Mutating a nanobody against cold shock protein CspA

The target is cold shock protein CspA.

Target sequence: MAHYTGTVKWFNNAKGYGFLGHDGGADVFVHYSSIQTEGYKTLKEGDEVTFDIIQGDKGPQADRVEMRHGKTPSSGRTLNSDGHSTELAG

Starting nanobody, numbered sequentially along the chain: QVQLVESGGGVVQPGRSLRLSCAASGFTGSWIYQGWYRQAPGKQRELVASIFSFGGSKNYADSVKGRFTISRDNSKNTMYLQMNSLKPEDTAVYYCARDDYDYSRSYPTDDYWGQGTQVTVSS

In silico complex, binder last:
Amino acid sequence: MAHYTGTVKWFNNAKGYGFLGHDGGADVFVHYSSIQTEGYKTLKEGDEVTFDIIQGDKGPQADRVEMRHGKTPSSGRTLNSDGHSTELAG
Amino acid sequence: QVQLVESGGGVVQPGRSLRLSCAASGFTGSWIYQGWYRQAPGKQRELVASIFSFGGSKNYADSVKGRFTISRDNSKNTMYLQMNSLKPEDTAVYYCARDDYDYSRSYPTDDYWGQGTQVTVSS
């Protein structure tokens, strides 16, 4: 069984589906029922995930989707804009 | 040009059935999601039922579970909503919606909506 690491391309919470991207091929459809997260079953664009791929009639479909907790920055600084440290108060 | 055309609406008595159709034409992308939505006057549009091309998964609003069935005939490019045991609270304009996915862009296309068909359930 192939096991993949990828990133959420987008996920529509109201509709319960989205697509995952990975380096190994075409984007992979994900339905909320395939998410193994304890608690609320949702994804956000940019989340890192692991998953299996089931080949269906329409193409690849994700299964056993689990969130990867991405590593936080090692120093605890916020580097979201341009890589500058923002530990100094604005 | 892309079109979604609803049909099958009408006026019926409580407890009766209607079958709505949503015919799609002119689409070049691969559908991934189709849904039926409804909007009563003064209310927000709400999802009634949806179907996914992958695996054929279906979702229903709690208010219609057991009464409504969504289905699709891929050869006719047409989605259906079988509405049984209709109640006055099902009165609304029913819209079909469709999401396509264009793998060449790696993003979904714009949402597509039909113009709606009126369903009125009254005694």

Every structure and every effect on binding here is computed, not measured, and reflects how a prediction model judges the interface.

The first candidate carries R105→T in the nanobody's CDR3, where the arginine has no stable contact with CspA. The modelled interface improves, and the mutation is kept. T105 makes a backbone hydrogen bond to target K9, while neighbouring S106 reaches target F19 and D27, although binder Y101 and D111 lose contacts. A smaller residue may let the loop settle closer to the target.

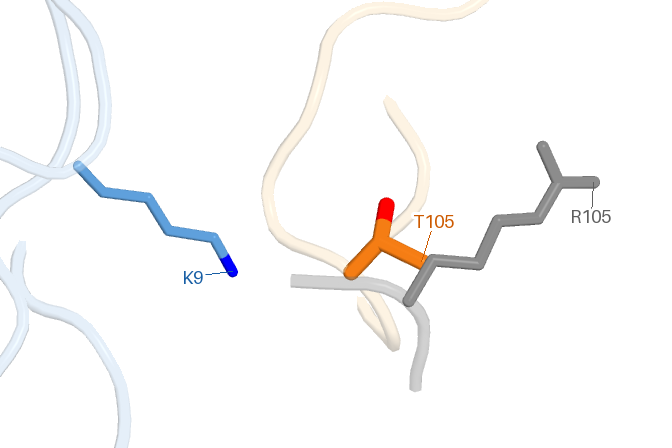
R105→T beside target K9, with the old side chain in gray, the new one in orange and the target in blue. The close-ups each come from a single predicted structure, whose polar contacts are dashed; only those that persist from model to model count as bonds in the text.

F52→W enlarges a CDR2 ring that rests against target Y17, F29 and H31. By the model, this candidate is far less likely to bind than the best design so far. It cannot be placed on CspA with confidence, perhaps because tryptophan is too bulky for the space between those three rings.

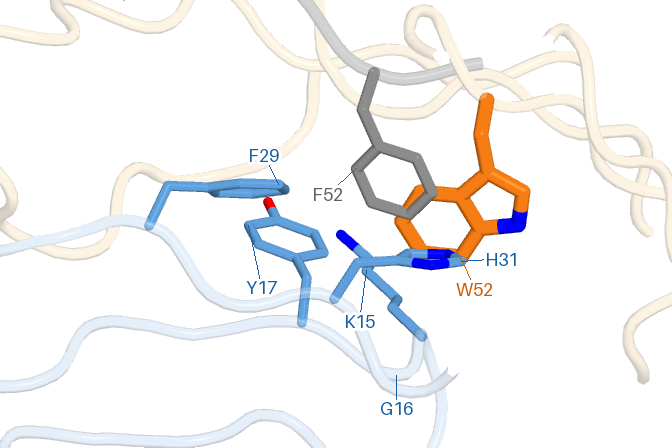
F52→W among target K15, G16, Y17, F29 and H31.

D111→E lengthens an acidic CDR3 side chain that currently has no steady partner. The modelled interface is essentially unchanged, so D111 stays. Glutamate reaches target K15 to form a salt bridge, but binder G55 loses its backbone hydrogen bond to target Q61, and the two effects may cancel.

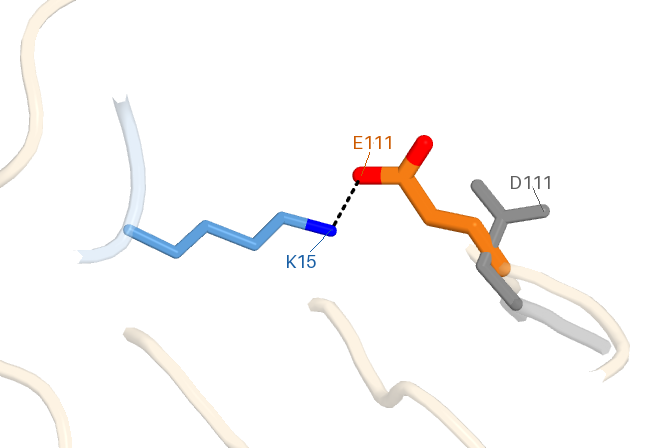
D111→E beside target K15.

I32→P/G55→Y alters two binder loops. In CDR1, I32 lies against target Y17, F19 and F29, and in CDR2, G55 has that backbone bond to target Q61. The modelled interface deteriorates sharply, leaving no reliable pose to inspect. Proline restricts the backbone and replacing glycine removes flexibility, so either mutation could distort its loop.

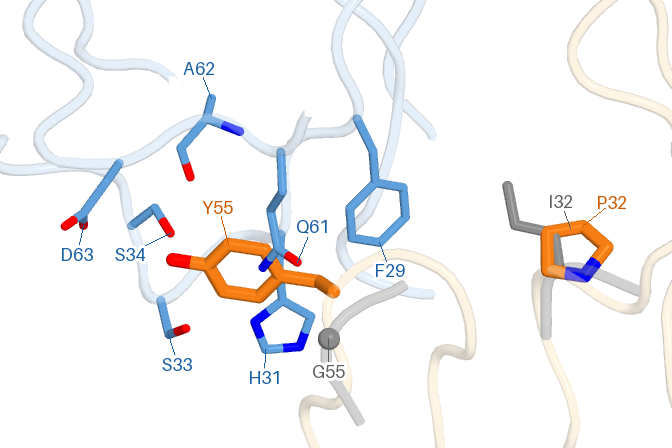
I32→P/G55→Y laid onto the earlier design's pose, near target F29, H31, S33, S34 and Q61 to D63.

In S53→Y/Y101→F, the CDR2 serine being replaced touches target K58, and the CDR3 tyrosine touches target F19. The model finds this candidate about as likely to bind as the best design so far, and neither mutation is kept. Both new rings keep the old partners, which may explain the tie. The salt bridge to target K15 passes from binder D99 to D111.

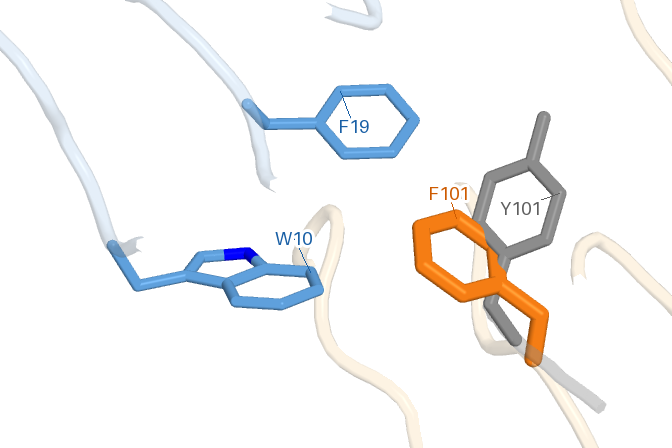
Y101→F near target W10 and F19, with the old binder laid onto the new pose.

I32→Y/F54→N changes two binder residues that share target F19 and F29. I32 also meets target Y17, while F54, in CDR2, reaches target K58 and G59. Binding becomes much less likely by the model, and no dependable pose emerges. Tyrosine could crowd the site, or asparagine could leave its hydrophobic surface uncovered; the pair does not separate these possibilities.

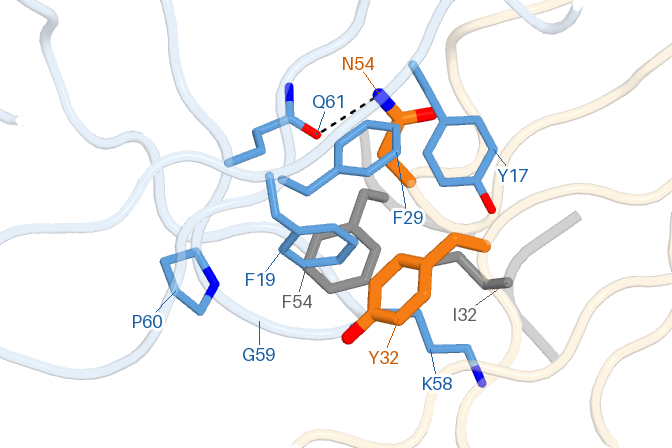
I32→Y/F54→N with target Y17, F19, F29 and K58 to Q61.

I32→L reshapes the same CDR1 side chain on target Y17, F19 and F29. The modelled interface holds about level, and isoleucine stays. Leucine keeps Y17 and F19 but misses F29, and binder D111 again takes over from D99 at target K15. The site seems to tolerate another aliphatic residue of the same size.

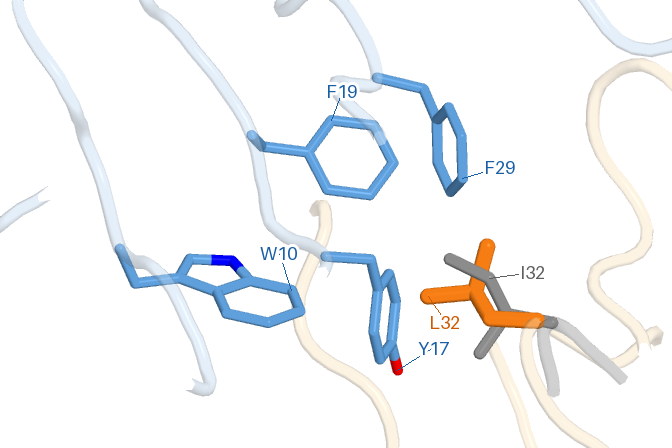
I32→L with target W10, Y17, F19 and F29.

Y33→L/G55→D replaces a CDR1 ring lying against target K15 and Y17, along with the glycine bonded to target Q61. This candidate is less likely to bind, by the model, and its placement is uncertain. Losing the flat ring may matter, as may losing glycine's backbone freedom, but neither is tested alone.

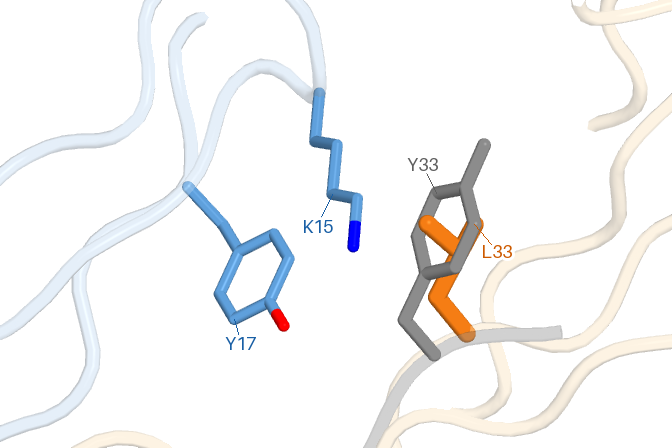
Y33→L beside target K15 and Y17.

T105→D/P108→F falls within CDR3, where threonine bonds to target K9 and proline sits against target W10. The modelled interface deteriorates. F108 touches both W10 and Y17 of the target, but D105 has no lasting contact, and binder S53, F54 and G55 all lose interactions. The larger ring may nudge the nanobody out of position, or the new charge may be unwelcome near target D27.

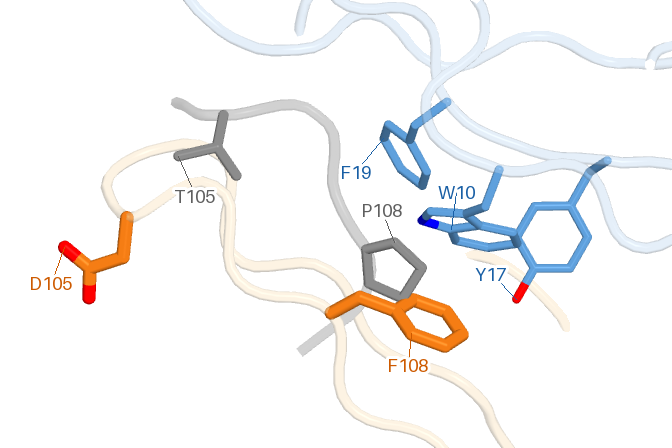
T105→D/P108→F near target W10, Y17 and F19, with the old binder laid onto the new pose.

S57→I/Y101→N replaces a CDR2 serine touching target H31 and the CDR3 tyrosine on target F19. The model rates this candidate more likely to bind, and both mutations join T105 in the best design so far. I57 spans target F29 and H31, plausibly giving those rings better hydrophobic cover. N101 has no stable partner, binder D111 regains its salt bridge to target K15, and binder T105 and S106 shed contacts. Either mutation could be responsible for the gain.

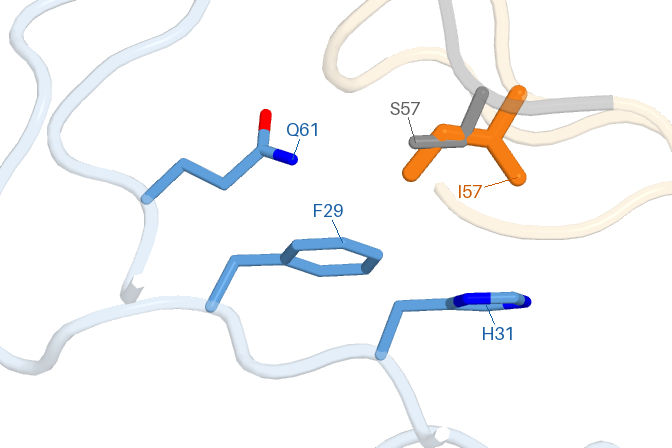
S57→I with target F29, H31 and Q61.

F52→A/Y107→V removes two binder rings, one set among target Y17, F29 and H31, the other in CDR3 and only grazing target W10. The modelled interface deteriorates badly, with no trustworthy pose. Given how much more F52 touches, the gap left by alanine is the likelier cause, though valine could contribute.

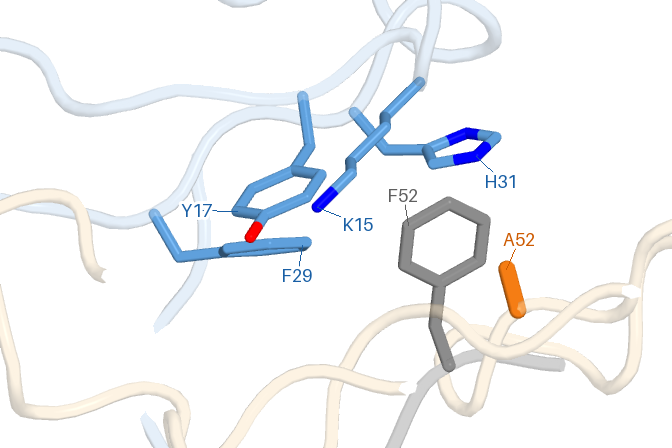
F52→A among target K15, Y17, F29 and H31.

F52→V/F54→Q replaces both CDR2 phenylalanines, which together cover target Y17, F19, F29, H31, K58, G59 and Q61. By the model, binding is less likely. The pose shifts: V52 only brushes target F29 and H31, while Q54 hydrogen bonds to target Q61 and the backbone of D57 to G59. These polar bonds apparently do not make up for the lost contact between rings.

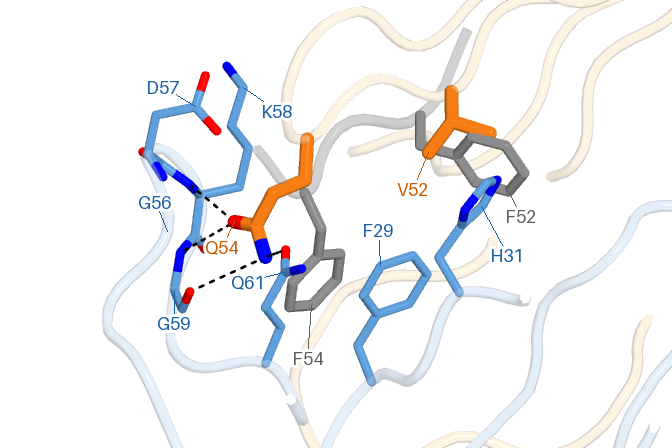
F52→V/F54→Q with target F29, H31, G56 to K58, G59 and Q61.

F52→Y/S53→G adds a hydroxyl to the ring facing target Y17, F29 and H31, and trims a serine now in faint contact with target K58. The modelled interface deteriorates. Y52 keeps all three partners and bonds to the backbone of target K15, and binder W31 gains contact with target K58. Binder N59 loses its hydrogen bond to target H31, but the contacts overall do not clearly explain the decline.

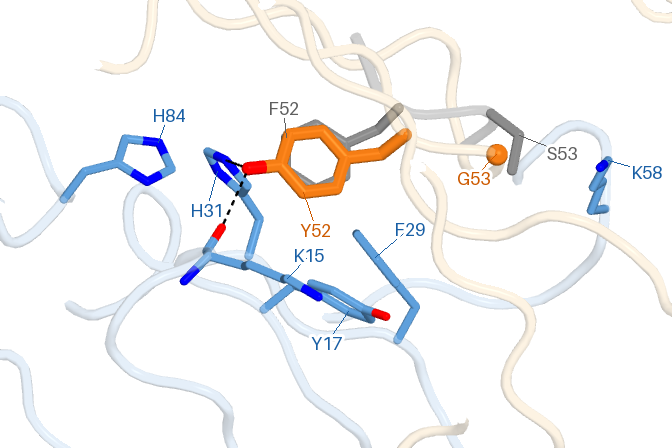
F52→Y/S53→G with target K15, Y17, F29, H31, K58 and H84.

Y107→E/D111→E changes the CDR3 tyrosine that skims target W10 and the aspartate paired with target K15. The modelled interface improves, and both glutamates are carried forward. E107 lies against W10, E111 keeps the salt bridge, and binder N101 gains a hydrogen bond to target Y17. D111→E alone made little difference earlier, which hints that position 107 matters more, though the surrounding sequence has since changed.

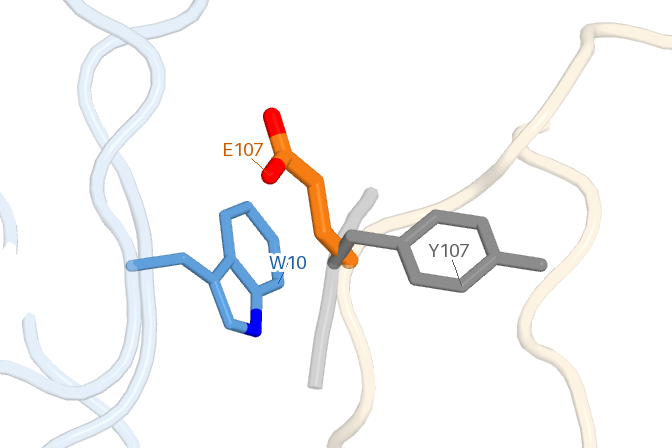
Y107→E beside target W10.

N101→Y restores the starting residue in place of the asparagine now bonded to target Y17. This candidate is less likely to bind, according to the model. Tyrosine touches target W10, F19 and D27 and hydrogen bonds to D27, but binder F54, G55 and N59 all lose contacts. A large ring here may seat CDR3 at the expense of CDR2.

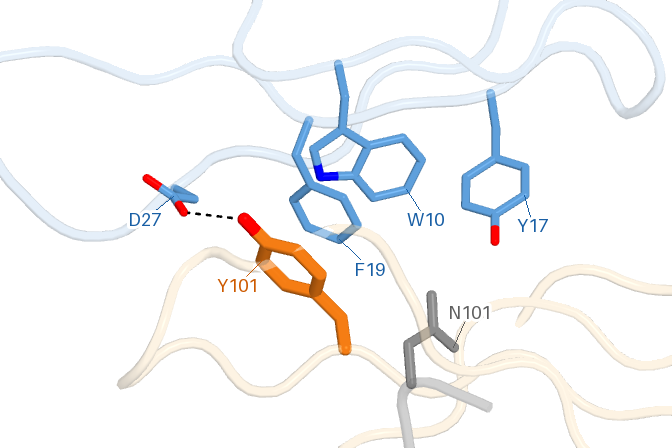
N101→Y with target W10, Y17, F19 and D27.

S106→G/P108→V replaces a CDR3 serine in light contact with target K9 and W10, and the proline resting on W10. The modelled interface deteriorates steeply. Both new residues touch the target only lightly, and binder F54 and T105 lose contact with target F19. Adding glycine while removing proline probably loosens the loop.

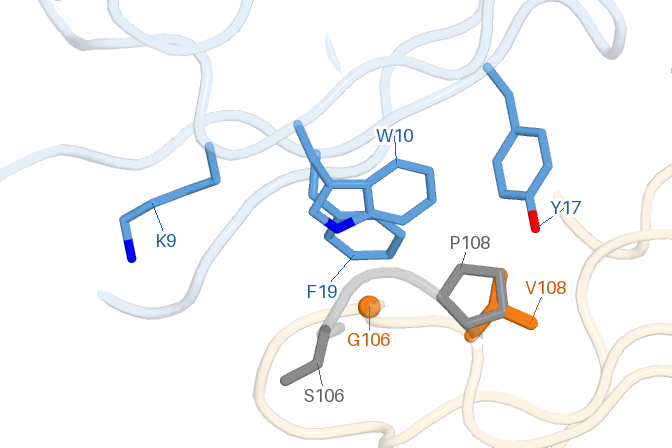
S106→G/P108→V with target K9, W10, Y17 and F19.

T105→E replaces a threonine that by now hydrogen bonds to target K9 and D27, has a backbone bond to target W10 and leans on target F19. The model finds binding less likely. E105 makes no consistent contact, and binder N101 loses its bond to target Y17, although binder E107 picks up target N12. As with aspartate earlier, an acid seems a poor substitute for a small neutral residue near target D27.

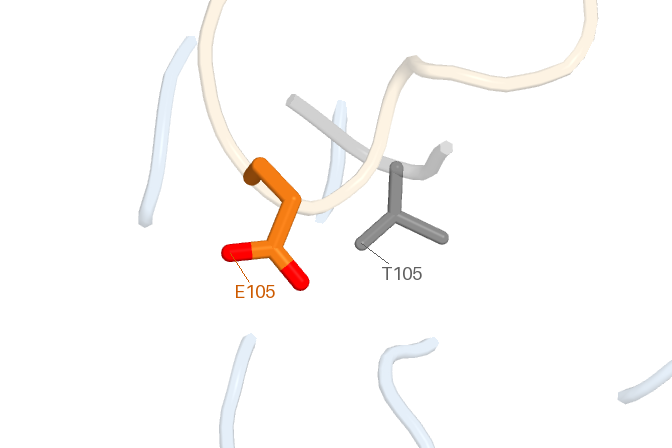
T105→E with the old binder laid onto the new pose and no target residue close enough to draw.

N59→M/P108→L replaces a CDR2 asparagine that hydrogen bonds to target H31 and Y32, plus the proline on target W10. The modelled interface deteriorates. Both new residues touch the same partners, but methionine lacks the hydrogen bonds, and binder N101 and T105 lose contacts. The cause could be the missing polar bonds, a less rigid CDR3, or both.

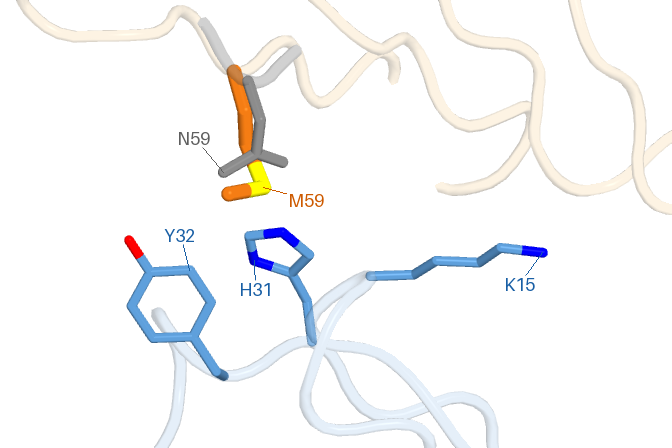
N59→M with target K15, H31 and Y32.

D99→R/E111→Q changes the two CDR3 acids that form salt bridges with target K15; D99 also hydrogen bonds to target Y17. By the model, this candidate is far less likely to bind, and it has no credible pose. Removing both negative charges and placing a positive one near the lysine probably turns attraction into repulsion.

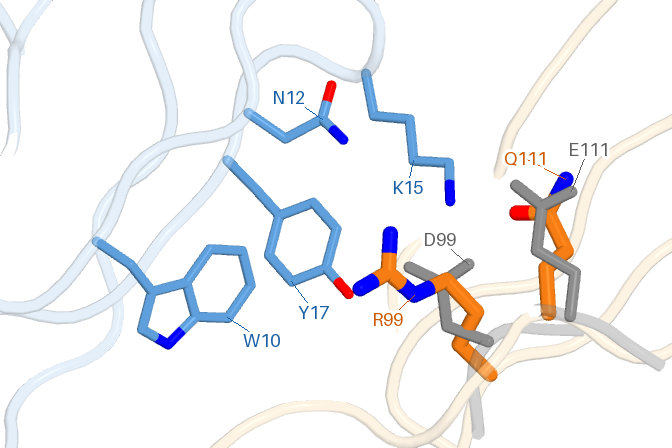
D99→R/E111→Q laid onto the earlier design's pose, near target W10, N12, K15 and Y17.

The best design overall carries S57→I/Y101→N/R105→T/Y107→E/D111→E. By the model it is far more likely to bind than the starting nanobody, and its interface is predicted with moderate confidence.

Final sequence: QVQLVESGGGVVQPGRSLRLSCAASGFTGSWIYQGWYRQAPGKQRELVASIFSFGGIKNYADSVKGRFTISRDNSKNTMYLQMNSLKPEDTAVYYCARDDNDYSTSEPTDEYWGQGTQVTVSS

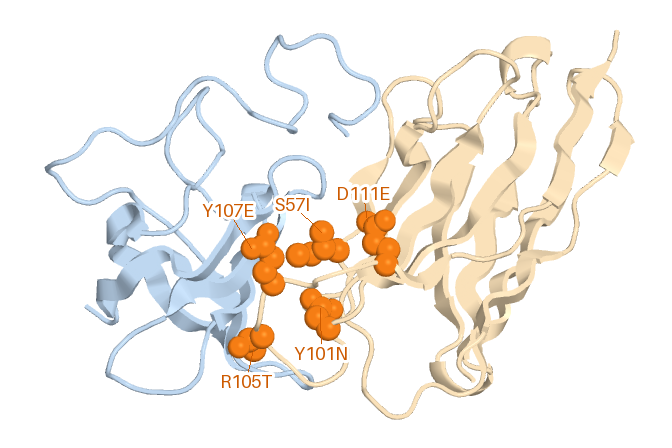
The whole final complex, with CspA in pale blue, the nanobody in pale orange and side chains that differ from the start as orange spheres.

The predictions favor a binder that covers CspA's exposed Y17, F19, F29 and H31 with hydrophobic side chains of fitting size. In this nanobody that means phenylalanines at 52 and 54 and isoleucine or leucine at 32, with Y33 and I57 alongside. Position 52 looks especially selective, since every candidate that changes it fares worse, though only tryptophan is tested alone.

Around that core, the predictions favor acids at binder positions 99 and 111 for target K15, and small neutral hydrogen bonders elsewhere: N59 for target H31 and Y32, N101 for target Y17, and T105 for target K9, W10 and D27. Binder E107 and P108 rest on target W10. The predictions argue against an acid at 105 or a return to tyrosine at 101 in the final design and, on the evidence of paired mutations, against replacing G55 or P108 or removing the acids near target K15. New contacts alone do not ensure a better modelled interface, particularly when CDR2 loses contacts in exchange.